# Tuning a nanobody against a CBS domain-containing protein

This site poses a problem of mixed chemistry. Its strands offer valines, a tyrosine and a glutamate, while its loops set proline and leucine among serines and charges of both signs. A binder has to cover the greasy parts while giving partners to the polar groups it buries.

The target is a CBS domain-containing protein from Lacimicrobium: MLVKDMKLHLAVHYVNGSDNTQTARALMRRHRIGALLVVDSEKSPTGIITSHDLLEVDDFVCTPVSLHASSPLITVTPDDSIRRVSELMMKQHCHHLVVVSGSEVTGMLSSLDIVNFYLQAYSTE

The starting binder is a nanobody: QVKLQESGGGLVQPGESLTLSCAVSVRISDFVLLGWYRQAPGKQREMVASIFLASDINYLDSVKGRFTVSRDNTKNTVKLQMNSLKPEDTAIYYCNAGQFRNGRFEKYWGQGTQVTVSS

Numbering runs sequentially along each chain, not by an antibody scheme. All structures and binding effects here are computed predictions, not measurements. Each candidate mutates the running best and is compared with it.

## L33V/D56E

Binder Leu33, in CDR1, rests against target Lys43, and Asp56, in CDR2, packs and hydrogen-bonds with target Tyr14. Does swapping in L33V/D56E change the binder's hold?

Result: Yes, the predicted hold weakens, and the starting design stays. Both new residues keep their partners, but binder Val32 loses touch with target Glu104 and Val105. CDR1 may sit less well, though either mutation could be responsible.

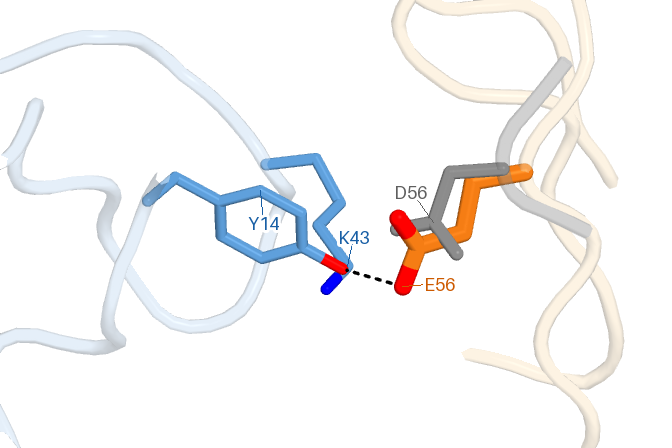
D56E near target Tyr14 and Lys43, with the old side chain gray, the new one orange and target residues blue. In every panel, a dashed line is a polar contact in that particular model; the text goes by what most predictions agree on, which may be fewer bonds.

## D30N/A54K

Binder Asp30, in CDR1, makes a backbone hydrogen bond to target Ser103 and lies near the like-charged Glu104. Ala54, in CDR2, has no steady contact. Is D30N/A54K a help, a hindrance or neither?

Result: A predicted help, and both mutations carry forward. Asn30 keeps the backbone bond and packs against target Glu104, while Lys54 forms a salt bridge with that glutamate. Replacing repulsion with attraction probably explains the gain, though the two shares cannot be separated.

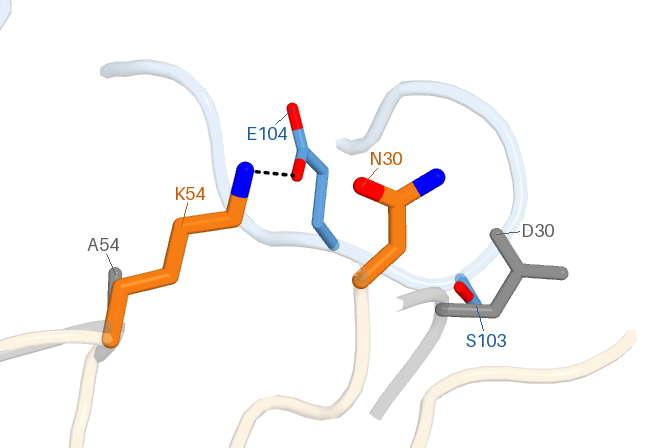
D30N and A54K beside target Ser103 and Glu104.

## F31W/F105W

Binder Phe31, in CDR1, only grazes target Ser103, while Phe105, in CDR3, lies against target Ser44 and Pro45. Would dropping F31W/F105W mean missing a better binder?

Result: Yes, it is predicted to bind better and becomes the running best. Trp31 remains peripheral, while Trp105 keeps the packing and adds a hydrogen bond to target Ser44. An indole offers both a flat face and a donor, which plausibly suits a proline beside a serine, but neither mutation is tested alone.

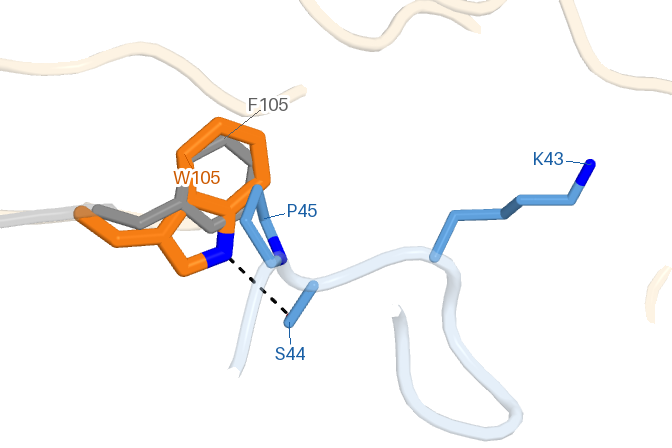
F105W with target Lys43, Ser44 and Pro45.

## V32L/S50N

Binder Val32, in CDR1, packs against target Glu104, and Ser50, in CDR2, just brushes target Lys43. Does V32L/S50N bind less well than the running best?

Result: Yes, far less well in the prediction, so it is set aside. Leu32 contacts target Val105 instead, Asn50 adds nothing, and binder Asn58 loses its hydrogen bond to target Tyr14. The two larger side chains may disturb how the loops settle.

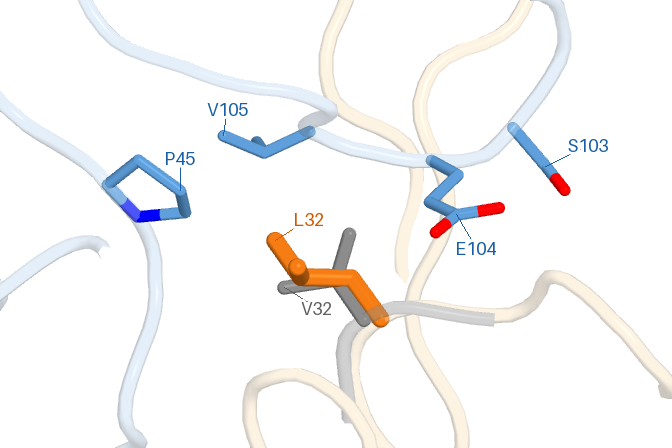
V32L among target Pro45, Ser103, Glu104 and Val105.

## W31F/K54G

Binder Trp31 scarcely reaches target Ser103, whereas Lys54 packs and pairs with target Glu104. Up, down or flat: binding after W31F/K54G?

Result: Predicted binding is sharply down, and the running best stands. Phe31 is as marginal as the tryptophan, and Gly54 has no lasting contact. The lost salt bridge is the likeliest cause, perhaps with added loop flexibility from glycine. New backbone bonds from binder Asn30 do not compensate.

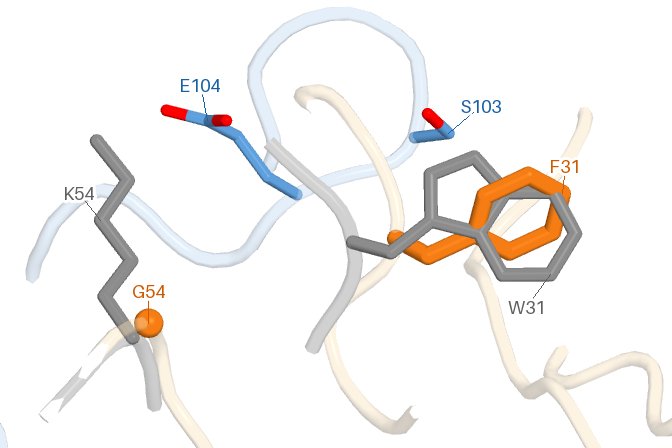
K54G and W31F near target Ser103 and Glu104.

## K54H/D56F

In the binder's CDR2, Lys54 pairs with target Glu104 and Asp56 hydrogen-bonds to target Tyr14. Does K54H/D56F alter the grip?

Result: Yes, the modelled grip loosens, and neither mutation is kept. His54 and Phe56 still pack against those partners, but the salt bridge and hydrogen bond disappear. Histidine is mostly neutral and phenylalanine lacks polar side-chain atoms, so packing alone seems a poor substitute here.

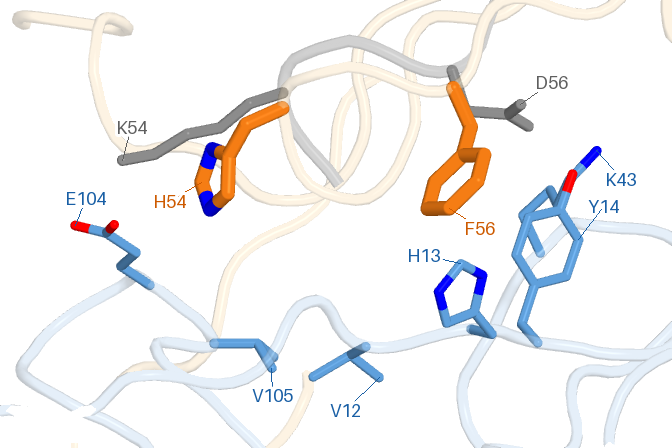
D56F and K54H with target residues including Tyr14, Lys43 and Glu104.

## N30R/F100M

Binder Asn30 leans on target Glu104. Phe100, in CDR3, nestles among target Pro45, Leu73, Val100 and Val105, with a backbone-to-backbone hydrogen bond to Ser103. What is the verdict on N30R/F100M: help, hindrance or neither?

Result: A predicted hindrance, so the running best holds. Arg30 makes backbone bonds to target Ser103 and Glu104 but no salt bridge. Met100 keeps its backbone bond yet packs only against target Val100. A slim, flexible chain probably covers this hydrophobic patch less well than a ring, although Arg30 may also contribute.

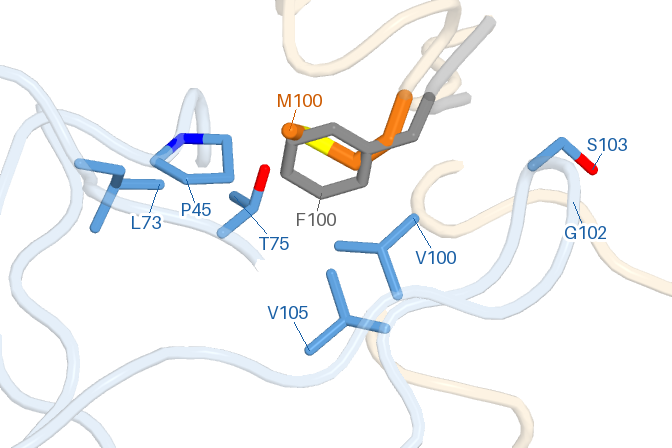
F100M amid target residues including Pro45, Leu73, Val100 and Val105.

## V32L

This candidate changes only binder Val32, which rests on target Glu104. Would leaving out V32L mean passing over a better binder?

Result: No, predicted binding declines, and valine stays. Leu32 trades target Glu104 for Pro45 and Val105. Those look like good partners for leucine, so the longer side chain may simply fit awkwardly. The drop is smaller than with V32L/S50N, suggesting that Asn50 carries its own cost there.

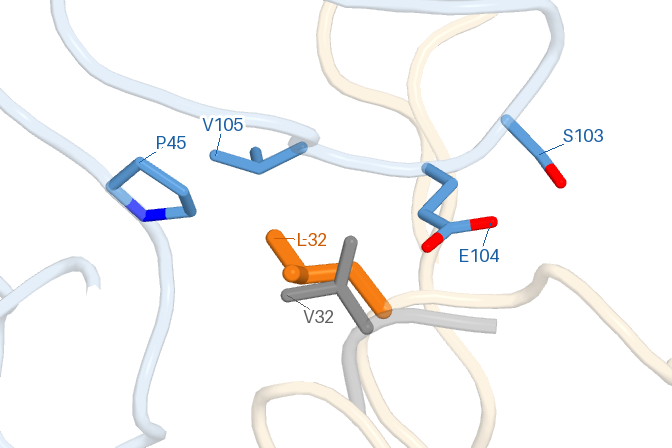
V32L beside target Pro45, Ser103, Glu104 and Val105.

## L53I/K107R

Binder Leu53, in CDR2, contacts target Tyr14 and Val105. Lys107, in CDR3, forms a salt bridge with target Glu42 and a hydrogen bond to its backbone. Does L53I/K107R fall short of the running best?

Result: Yes, it is predicted to bind less well and is discarded. Ile53 touches target Val12 in place of both earlier partners. Arg107 packs against target Glu42 and hydrogen-bonds to its backbone and to Ser44, but the salt bridge goes. Both swaps preserve chemical class while changing shape, and either could account for the loss.

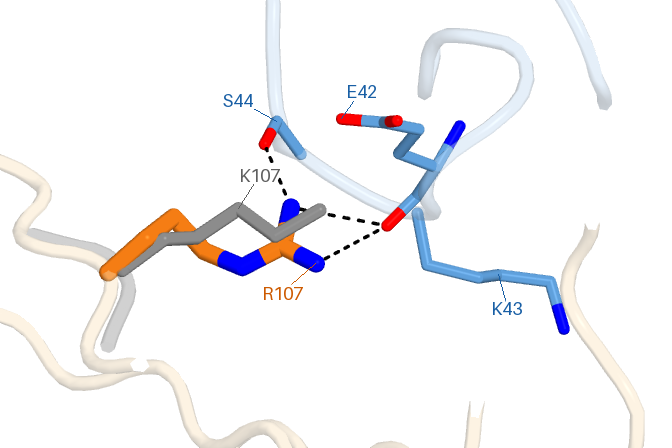
K107R with target Glu42, Lys43 and Ser44.

## F100V

The ring of binder Phe100 spans target Pro45, Leu73, Val100 and Val105. Is binding up, down or flat after F100V?

Result: Far down in the prediction, so phenylalanine remains. No reliable bound arrangement emerges, which leaves the new contacts unknown. Valine is presumably too short to cover the patch, and this single mutation points to binder Phe100 as an anchor.

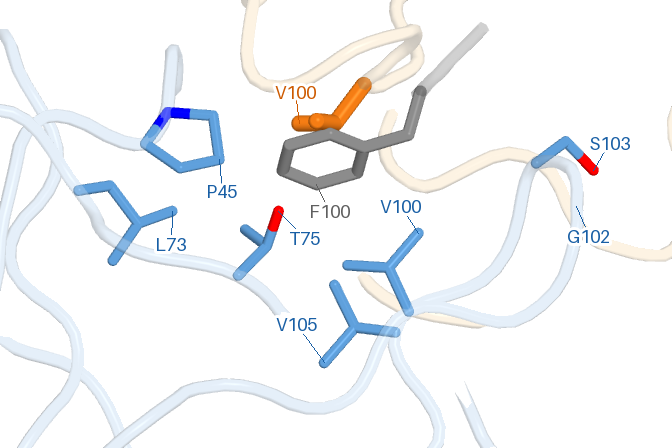
F100V laid onto the earlier design's pose, near target Pro45, Leu73, Val100 and Val105.

## V32I

Isoleucine adds one carbon to binder Val32, the neighbor of target Glu104, and keeps its branching near the backbone. Does V32I hold the target any differently?

Result: Yes, it is expected to hold less well, and valine stays. Ile32 retains target Glu104 and also reaches Ser103 and Val105, so the contacts do not explain the decline. Since leucine also fares worse, the position may have little room to spare.

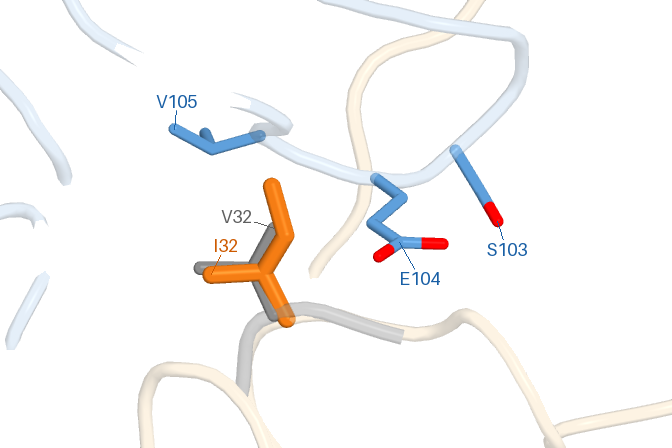
V32I against target Ser103, Glu104 and Val105.

## Q99R

Binder Gln99, in CDR3, packs against target Ser103. Does Q99R help, hinder or do neither?

Result: It is predicted to help and joins the running best. Arg99 touches the same serine and gains no new bond, so the contacts leave the improvement unexplained. Longer-range attraction to the target's acidic residues is one possibility.

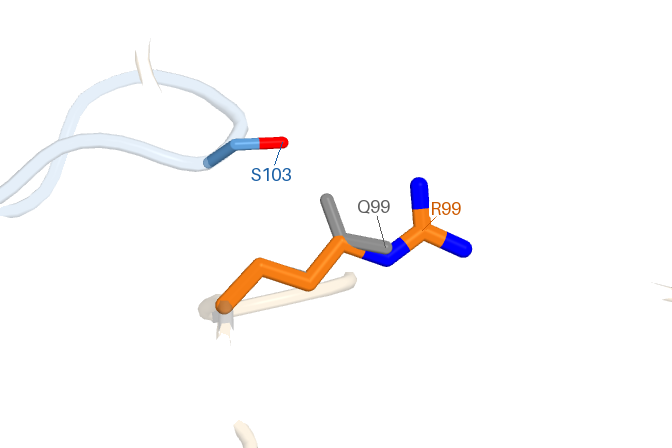
Q99R next to target Ser103.

## V32L/G103R

Binder Val32 sits against target Glu104, and binder Gly103, in CDR3, hardly meets target Thr75. Would skipping V32L/G103R cost us a better binder?

Result: No, computed binding declines, and the pair is left behind. Leu32 moves to target Val105. Arg103 packs against target Thr77 and forms a salt bridge with Asp80, but also approaches the like-charged Arg84. Given its earlier showing alone, leucine is the likelier culprit.

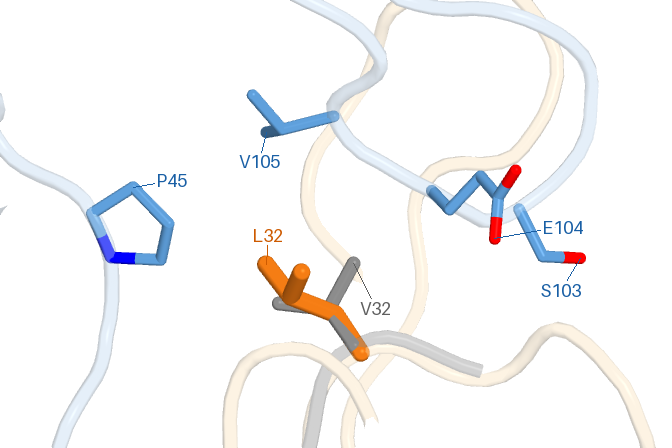
V32L near target Pro45, Ser103, Glu104 and Val105.

## V32L with Arg99 in place

Binder Val32 still contacts target Glu104 in the design carrying Arg99. Does V32L alone bind less well than this running best?

Result: Yes, the prediction is again weaker, and valine is retained. Leu32 meets target Pro45 and Val105, while binder Lys54 loses its packing against target Glu104. The extra bulk may shift neighboring residues.

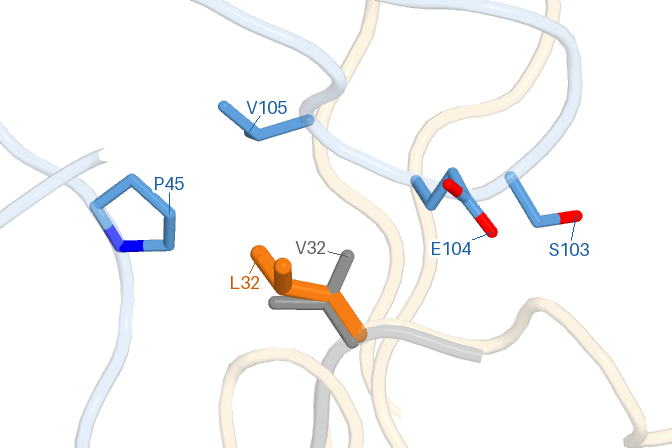
V32L with target Pro45, Ser103, Glu104 and Val105.

## G103R

Binder Gly103 makes only glancing contact with target Thr75. Up, down or flat: binding after G103R alone?

Result: Predicted binding is roughly flat, so glycine stays. Arg103 again reaches target Thr77 and pairs with Asp80. A salt bridge at the rim may earn no more than it costs to shed water and restrain a long side chain.

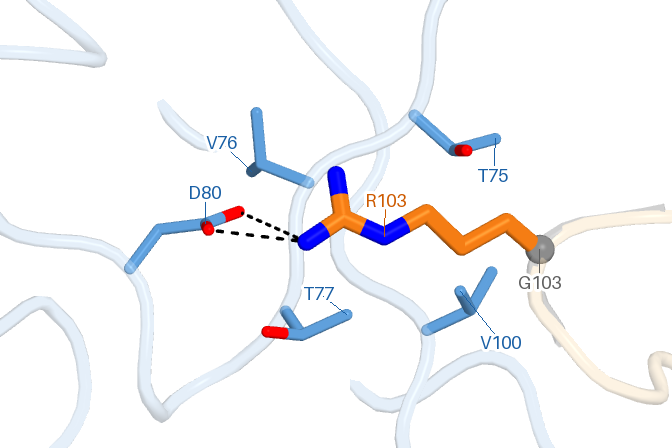
G103R with target residues including Thr75, Thr77 and Asp80.

## V32L/K107R

Binder Val32 touches target Glu104. Lys107 packs and pairs with target Glu42, and hydrogen-bonds to its backbone and to Ser44. Does V32L/K107R change the hold on the target?

Result: Yes, the predicted hold is much weaker, and the running best is unchanged. Leu32 again turns to target Pro45 and Val105, while Arg107 keeps the hydrogen bonds but loses the salt bridge. The fall exceeds that of V32L alone, suggesting that lysine suits this spot better.

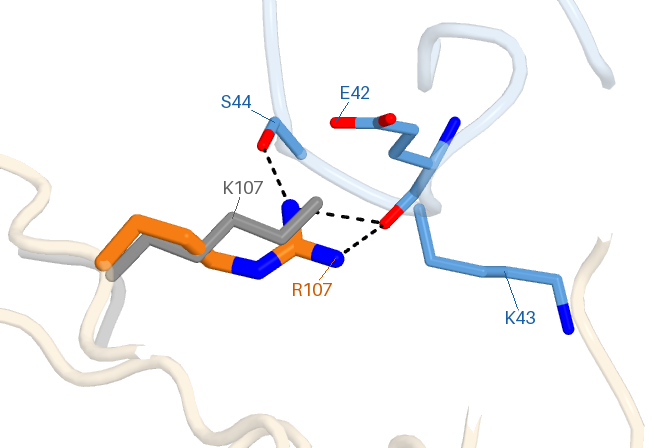
K107R beside target Glu42, Lys43 and Ser44.

## The final design

The best design carries D30N/F31W/A54K/Q99R/F105W. It is predicted to bind far better than the start, with a confidently modelled interface.

Its sequence is: QVKLQESGGGLVQPGESLTLSCAVSVRISNWVLLGWYRQAPGKQREMVASIFLKSDINYLDSVKGRFTVSRDNTKNTVKLQMNSLKPEDTAIYYCNAGRFRNGRWEKYWGQGTQVTVSS

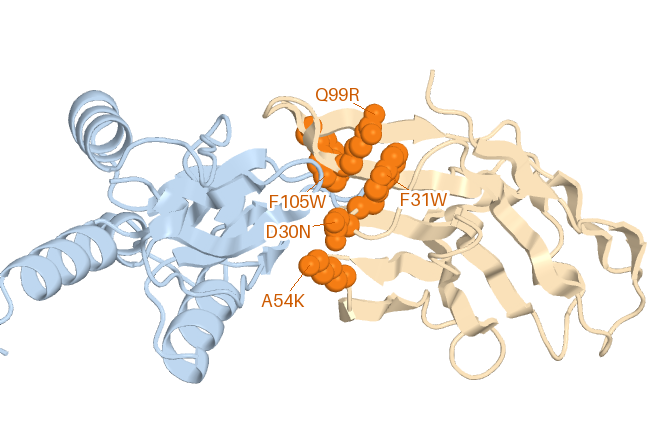
The whole final complex, with the target pale blue, the binder pale orange and side chains that differ from the start as orange spheres.

## What this target wants

The predictions favor an aromatic anchor, binder Phe100, on the patch formed by target Pro45, Leu73, Val100 and Val105, secured by a backbone bond to Ser103. Binder Trp105 covers target Pro45 and hydrogen-bonds to Ser44. In the binder's CDR2, Phe52 packs against target Tyr14, Val39 and Lys43, Leu53 meets target Val105, and Asp56 and Asn58 give target Tyr14 polar partners.

They also favor lysines at binder positions 54 and 107, pairing with target Glu104 and Glu42 respectively, along with neutral Asn30, compact Val32 and Arg99. The evidence is most direct for binder positions 32, 99 and 100, each changed alone.

The changes to avoid in the binder, by these predictions, are shrinking the anchor, enlarging Val32, giving up either lysine's salt bridge and probably placing an acid beside target Glu104. Reaching out to target Asp80 brings no predicted benefit.